The target is a chemotaxis protein, or possibly a single domain of one. The site of interest spans helices, strands and loops, mixing charged side chains with aromatic and aliphatic ones. The binder is an antibody Fv. Every structure and every statement about binding here comes from computation, not measurement.

Target sequence: MPLPIVIADDSLLARKLLTKALPGGWDVEVTYAANGREALALYRDGKASVMFLDLTMPDMSGYQVLETLRHEDLNTFVIVVSADIQPQAQARVRELGAIAFVAKPVTSEALLPILKEYGLYA

Starting Fv: VH: QVQLQQPGAELVKPGASVKMSCKASGYTFTSYIMTWVKQRPGQGLEWIGDIDPYSGRTNYNEKFKSKATLTVDTSSSTAYMQLRSLTSEDSAVYYCARLFHNLPRGLDGLAYWGQGTSVTVSS VL: DIVLTQSPVSLAVSLGQRATISCRASESVREILLNVLYWYQQKPGQAPKLLIYRASKLQSGIPARFSGSGSRTDFTLTIHPVEADDVATYYCQQSYSLPWTFGGGTKLEIK

In silico complex, binder last:
């Protein structure tokens, strides 16, 4: 069965770029969320074994998504994808249970070591 | 340095309750789930449950749901476990432990342990 | 509940030799490609000490003579070469599903 993943970013371009950055041959089923509320709905529907999460989204931010996931026992591997590279932002998402922080623009080279480390990709 | 301080021993009577502490230092207390583990003399380890000091969420092993209550005091960076209606079966060493990273399913394991509180239930 | 069965219950190994400890899970503890299984060492009067996480990864500060292997239901802790400091009881543990469970332990002695 393909691994269900969510790409949560309010930017269509960012979602397309991240999709292109995914490693070849990764057996995944991608679903997209344009905001945090959609991301949580997909998680609750069992479609987010992995979530790529932008921090700055309208309505519900990526931080609020992470806080909610932690409250609900954090049953997804979250990779934060953000233009905000400040150490404080990185430290905060780690505290909330994200497995990694990746700076925009996302590349396959940046993703591959993370995916291998956590057994998400061969 | 991460440290978890537990009292060394508690002597208690059958039917009573005991509340033991686990005082954390060397890290941001609310950032990590606190786990509690029981070990009876000469026996293996049993997971009692855990508590997330950030949200207050708890998970209990069903075996211990009617026996143990987990709480935290974030102002003093202290986790507590209360055991009620004590019997000789509750005589054991009780550990608090913390994950290395606060990841899904505790992926990086229980890296930091208190030295344990020895509870002796005697009449 | 996932039952972890360790074997042997005890073993005695000569200094410098290899100790092999087995842990079998009653159901798979594999999340995607990760095995959510851990090994701990416990000496008398001390708290358990994490040795191996995710079945095969060596915890910081643990000597390289400890290694872990296996997948899904069958796991092995290997100690080579065995040193006097390794006299202890060893436990496997899973956190794949609640409740988290430990194996019954394996006592290692020097013969």
């Amino acid at each position: 069965m393909p691994l269900p993943i969510v790409i949560a970013d309010d930017s269509l371009l960012a979602r397309k770029l991240l999709t292109k950055a995914l490693p070849g041959g990764w057996d995944v089923e991608v679903t997209y969320a344009a905001n945090g509320r959609e991301a949580l709905a997909l998680y609750r529907d069992g479609k987010a074994s992995v979530m790529f999460l932008d921090l700055t989204m309208p309505d519900m931010s990526g931080y609020q998504v992470l806080e909610t996931l932690r409250h609900e026992d954090l049953n997804t591997f979250v990779i934060v994808v953000s233009a905000d590279i400040q150490p404080q932002a990185q430290a905060r998402v780690r505290e909330l249970g994200a497995i990694a922080f990746v700076a925009k623009p996302v590349t396959s080279e940046a993703l591959l070591p993370i995916l291998k480390e956590y057994g998400l990709y061969a | 340095q991460v440290q978890l301080q537990q009292p060394g021993a508690e002597l208690v009577k059958p039917g009573a309750s005991v509340k033991m502490s686990c005082k954390a230092s060397g890290y941001t207390f609310t950032s990590y789930i606190m786990t509690w583990v029981k070990q009876r003399p000469g026996q293996g380890l049993e997971w009692i449950g855990d508590i997330d000091p950030y949200s207050g969420r708890t998970n209990y092993n069903e075996k211990f749901k009617s026996k143990a209550t987990l709480t935290v005091d974030t102002s003093s960076s202290t986790a507590y476990m209360q055991l009620r209606s004590l019997t000789s079966e509750d005589s054991a060493v009780y550990y608090c432990a913390r994950l290395f990273h606060n990841l899904p399913r505790g992926l990086d394991g229980l890296a930091y342990w208190g030295q344990g509180t020895s509870v002796t239930v005697s009449s | 509940d996932i039952v972890l069965t360790q074997s042997p219950v005890s073993l005695a190994v000569s200094l410098g030799q290899r100790a092999t400890i087995s842990c079998r899970a009653s159901e798979s503890v594999r999340e995607i490609l990760l095995n959510v299984l851990y090994w701990y060492q416990q000496k008398p009067g001390q708290a358990p000490k994490l040795l191996i996480y995710r079945a095969s990864k060596l915890q910081s500060g643990i000597p390289a003579r400890f290694s872990g292997s296996g997948s899904r239901t069958d796991f092995t802790l290997t100690i080579h070469p065995v040193e006097a400091d390794d006299v202890a009881t060893y436990y496997c543990q899973q956190s794949y599903s609640l409740p988290w469970t430990f194996g019954g332990g394996t006592k290692l002695e020097i013969k």

Binder residues are marked HC (heavy chain) or LC (light chain), and unmarked residues belong to the target. Numbering is sequential along each chain. The baseline is the best design so far, and each candidate is built on it and compared with it.

The first candidate combines HC D52N+R57K+G106F with LC I32P. At the outset, HC Asp52 and HC Arg57 form salt bridges with Arg70 and Asp73, LC Ile32 rests on Leu3 and Leu120, and HC Gly106 has no consistent partner. The candidate is a far poorer predicted binder, with no reliable pose. Neutralizing the aspartate and constraining an LC loop with proline are both plausible causes.

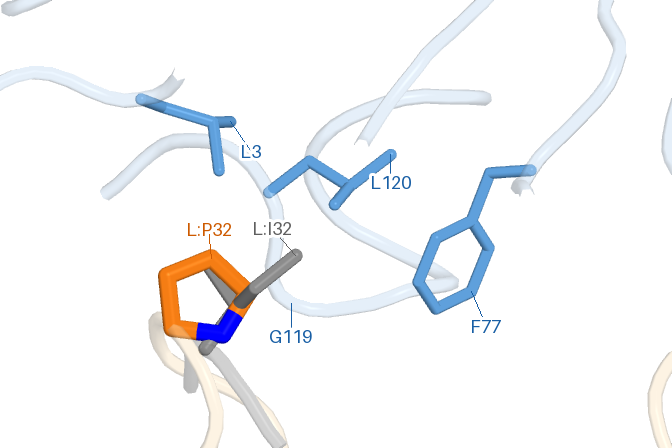
LC I32P near Leu3, Phe77, Gly119 and Leu120, with the old side chain gray, the new one orange and target residues blue. Throughout, dashed lines are the polar contacts of just the one model drawn; the text counts only contacts that most of the models share.

Next comes HC N59K with LC I32L+L33E+L34T. HC Asn59 only grazes Asp73, while the three LC residues cover Leu3 and the stretch from Tyr118 to Ala122. This candidate falls far behind in the prediction, and its placement is uncertain. Polar side chains probably suit this hydrophobic contact badly, though no single substitution can be blamed.

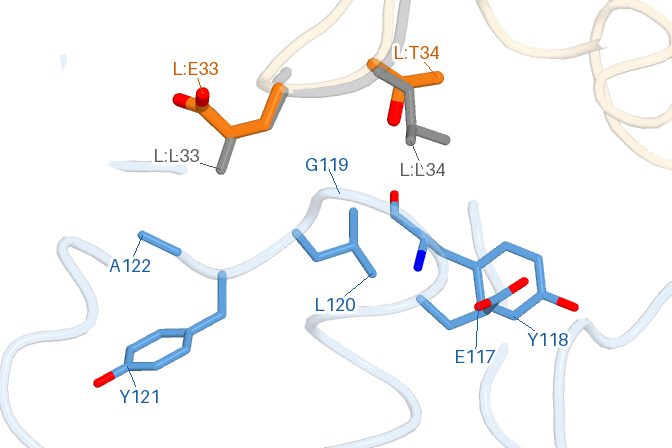
LC L33E+L34T beside Glu117 through Ala122, with the variant laid onto the earlier pose.

LC L34I alters a leucine lying against Tyr118 and Gly119. The score is essentially unchanged, and the leucine stays. Isoleucine reaches the same partners, suggesting that either aliphatic shape fits.

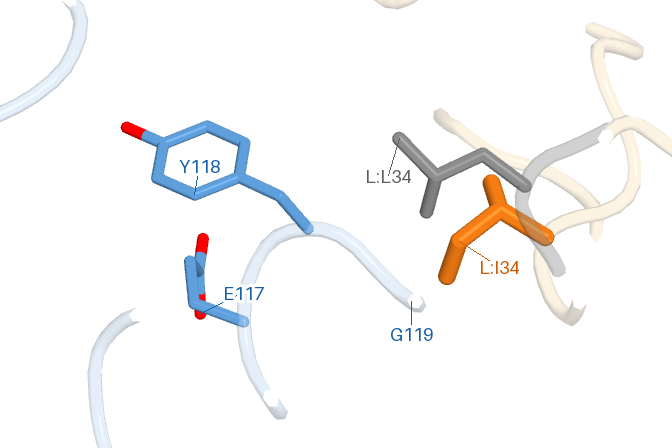
LC L34I beside Glu117, Tyr118 and Gly119.

LC E31Y replaces a glutamate that has no lasting target contact. The candidate outperforms in silico and becomes the baseline. The tyrosine packs against Phe77, and elsewhere HC Asn59 gains a hydrogen bond to Asp73. An aromatic ring likely complements Phe77 in a way a carboxylate cannot.

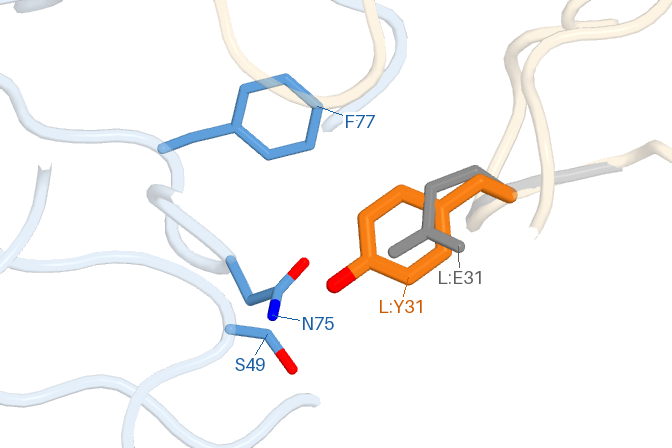
LC E31Y near Ser49, Asn75 and Phe77.

In LC L33Y, the original leucine makes a backbone-to-backbone hydrogen bond with Gly119 and packs on Gly119, Tyr121 and Ala122. The prediction is about level, so the baseline stands. Tyrosine preserves all these contacts, and its extra bulk apparently adds little.

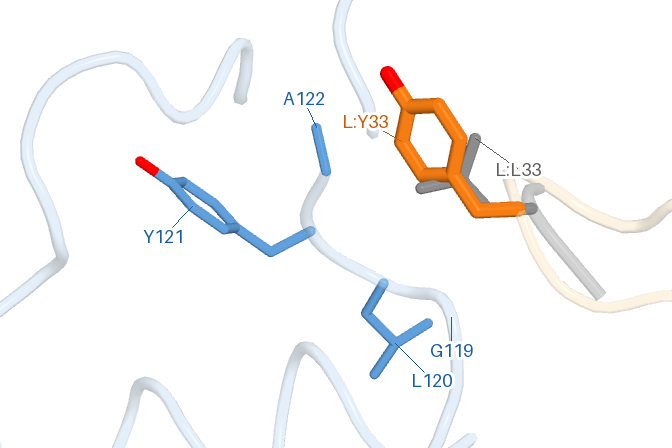
LC L33Y alongside Gly119, Leu120, Tyr121 and Ala122.

LC L33I changes the same leucine, with the same partners. This candidate is inferior by the score. Isoleucine still touches Gly119 but loses the hydrogen bond and the packing on Tyr121 and Ala122. Unlike leucine and tyrosine, it branches at the beta carbon, which may hinder the close approach of the two backbones.

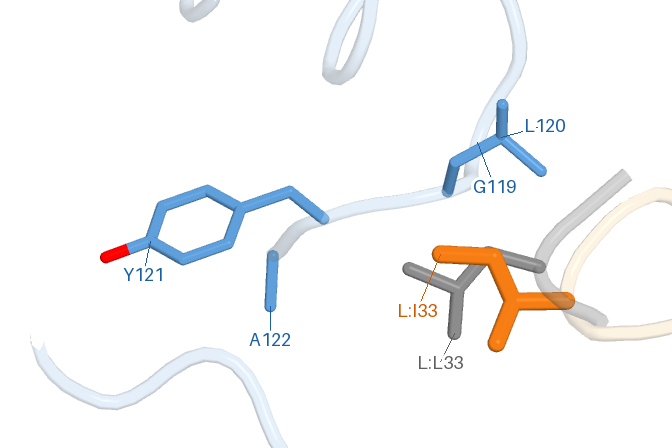
LC L33I alongside Gly119, Leu120, Tyr121 and Ala122.

HC D52E with LC R54G involves two charged residues. HC Asp52 pairs with Arg70, while LC Arg54 bonds to both the backbone and the side chain of Glu117 and leans on Tyr118. The candidate underperforms in silico. The glutamate merely brushes Arg70 and His71, and the glycine holds nothing steadily. Either lost salt bridge could matter, and the heavy-chain one appears to need the right reach as well as the right charge.

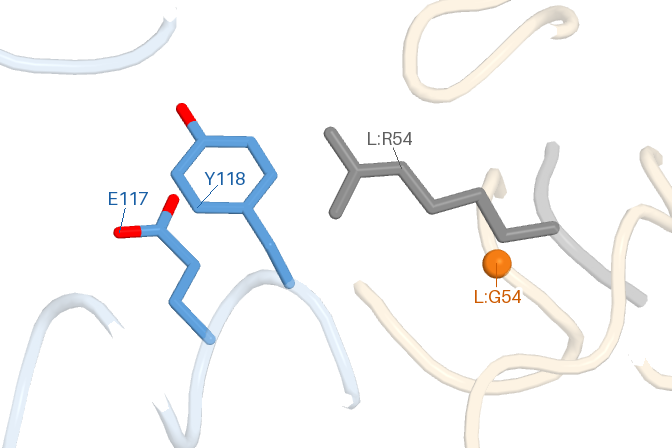
LC R54G near Glu117 and Tyr118.

HC T30Y+S31W enlarges two residues whose backbones hydrogen-bond to Arg70, with HC Ser31 also bonding to and packing on Glu95. The candidate comes out about even and is not retained. The aromatic replacements keep these interactions, as expected where much of the contact runs through the main chain.

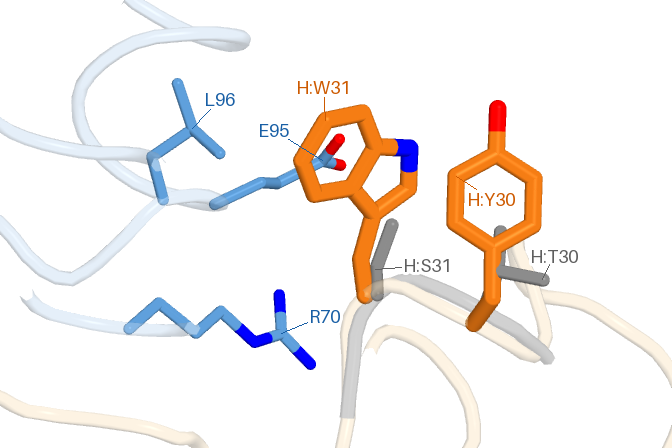
HC T30Y+S31W near Arg70, Glu95 and Leu96.

Another candidate joins HC Y32G+N59A+L107W to LC I32F. HC Tyr32 skims Arg70, HC Asn59 bonds to Asp73, HC Leu107 packs on Phe77 and Tyr118, and LC Ile32 sits on Leu3 and Leu120. The result is a poorer predicted binder. Alanine gives up the hydrogen bond, tryptophan keeps only Phe77, and phenylalanine trades Leu120 for Ser49. The larger rings may fit less well, but their effect cannot be separated from the rest.

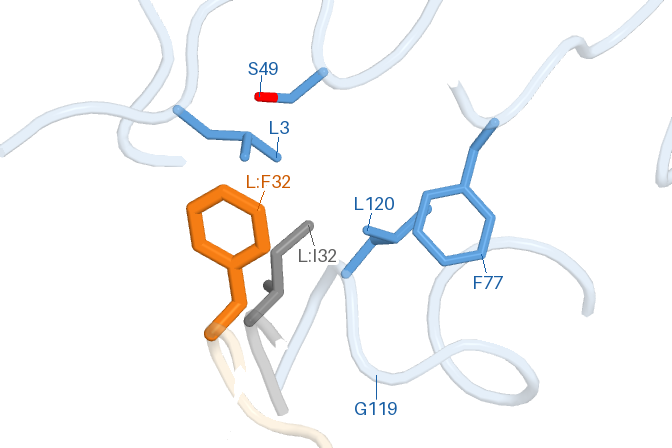
LC I32F among Leu3, Ser49, Phe77, Gly119 and Leu120.

HC N102S+L103F changes the third heavy-chain binding loop. HC Asn102 lightly touches Arg70, Leu74, Glu95 and Gly97, and HC Leu103 packs on Gly97 and Ile99. The pair is superior by the score and is carried forward. Serine remains marginal, while phenylalanine lies against Asn75, Thr76 and Phe77. A broad ring beside a smaller neighbor may let the loop settle better, although neither substitution is tested alone.

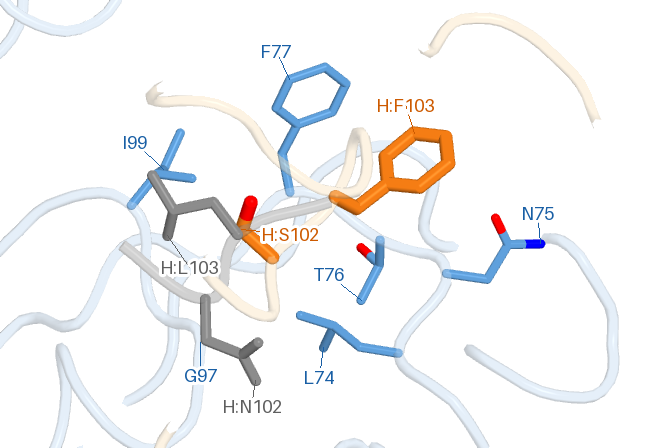
HC N102S+L103F near Leu74, Asn75, Thr76, Phe77, Gly97 and Ile99, with the old binder laid onto the new pose.

In HC L99S+G106H+D108S with LC R30K, only one original residue has a steady target contact: HC Asp108, in a salt bridge with Arg94. The candidate comes out ahead in the prediction and becomes the baseline. The bridge disappears, and the new histidine just reaches Asn75. Elsewhere, HC His101 now packs on Tyr118, HC Thr28 on Glu95 and HC Tyr54 on Glu67. The substituted residues' own contacts do not explain the gain, which may reflect a change in loop shape.

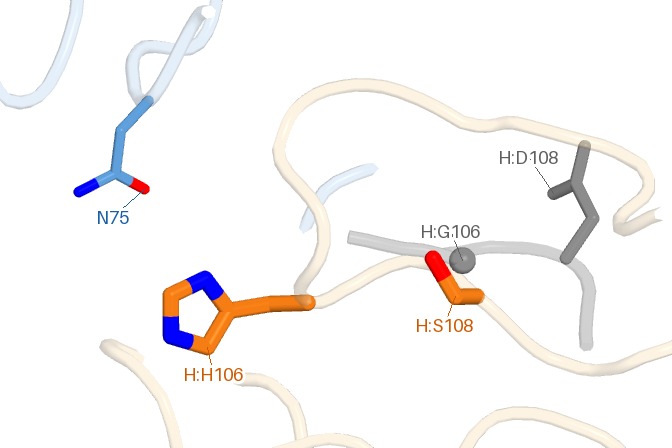
HC G106H+D108S with Asn75 drawn and the old binder laid onto the new pose.

HC S55D+P104W replaces a serine resting on His71 and a proline now nestled against Asn75, Thr76 and Phe77. In silico, it underperforms by a wide margin. Aspartate hydrogen-bonds to His71, but tryptophan retains only Phe77. The new bond evidently does not compensate, perhaps because the loop needs proline's compact ring.

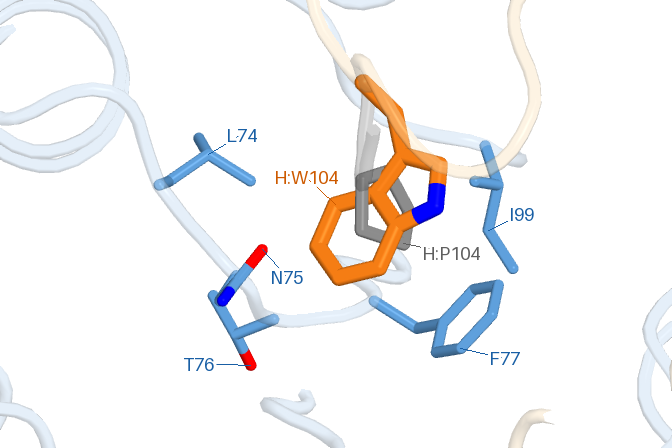
HC P104W near Leu74, Asn75, Thr76, Phe77 and Ile99.

HC H106G with LC Y31K removes the histidine's faint contact with Asn75 and the tyrosine ring lying on Phe77. The candidate is inferior by the score. Neither new residue engages the target consistently. This agrees with the earlier benefit of LC Tyr31, though the return to glycine may also contribute.

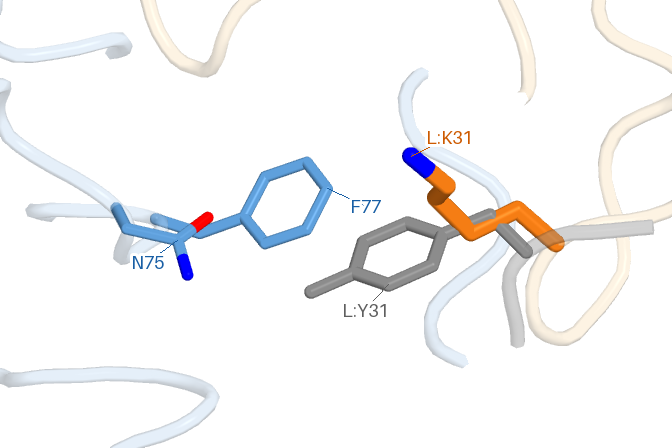
LC Y31K near Asn75 and Phe77.

HC P104V changes only the proline that packs on Asn75, Thr76 and Phe77. The candidate is a much poorer predicted binder. Valine makes just glancing contact with Phe77, Gly97 and Ile99. Since valine is similar in size and tryptophan also accompanies a large drop, proline's restraint of the backbone is probably what counts.

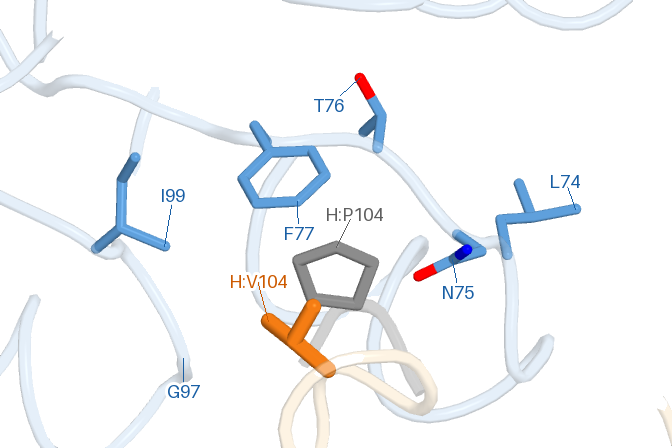
HC P104V near Leu74, Asn75, Thr76, Phe77, Gly97 and Ile99.

HC S55Q lengthens the serine that touches His71. It comes out behind in the prediction. Glutamine hydrogen-bonds to the backbone of Arg70 but no longer packs on His71, suggesting that a short side chain fits here better.

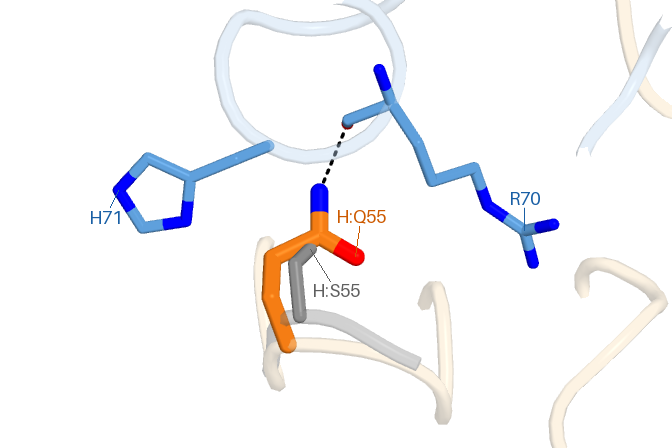
HC S55Q near Arg70 and His71.

The best design therefore carries HC L99S+N102S+L103F+G106H+D108S and LC R30K+E31Y. It is a far better predicted binder than the starting Fv, and its interface is modelled with confidence.

Final Fv: VH: QVQLQQPGAELVKPGASVKMSCKASGYTFTSYIMTWVKQRPGQGLEWIGDIDPYSGRTNYNEKFKSKATLTVDTSSSTAYMQLRSLTSEDSAVYYCARSFHSFPRHLSGLAYWGQGTSVTVSS VL: DIVLTQSPVSLAVSLGQRATISCRASESVKYILLNVLYWYQQKPGQAPKLLIYRASKLQSGIPARFSGSGSRTDFTLTIHPVEADDVATYYCQQSYSLPWTFGGGTKLEIK

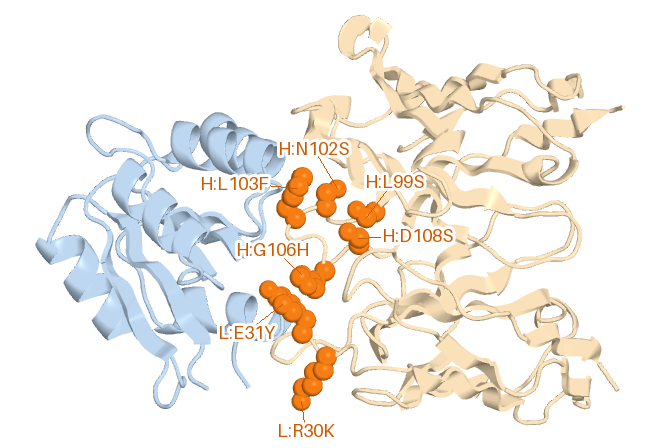
The final complex, with the target pale blue, the binder pale orange and side chains that differ from the start as orange spheres.

The predictions favor hydrophobic coverage of Phe77 and its surroundings. Proline at HC 104 and tyrosine at LC 31 have the clearest support, each from a single substitution. HC Leu107 spans Phe77 and Tyr118, and HC Phe103 ends up against Arg70, Leu74 and Gly97. Along the target's C-terminal end, the favored residues are isoleucine at LC 32, leucine or tyrosine at LC 33 with the backbone bond to Gly119 intact, and leucine or isoleucine at LC 34.

On the polar side, the predictions favor keeping HC Asp52 opposite Arg70 and a small serine at HC 55 against His71. HC Tyr54 covers that helix, HC Arg105 pairs with Asp73, and HC His101 and LC Arg54 meet Tyr118. HC 30 and 31 tolerate bulk without gaining from it. The models argue against replacing the proline, beta branching at LC 33 and, less certainly, polar residues at LC 33 and 34. They also caution against judging a design by one bond: a candidate can gain a hydrogen bond and fall behind, or shed a salt bridge and come out ahead.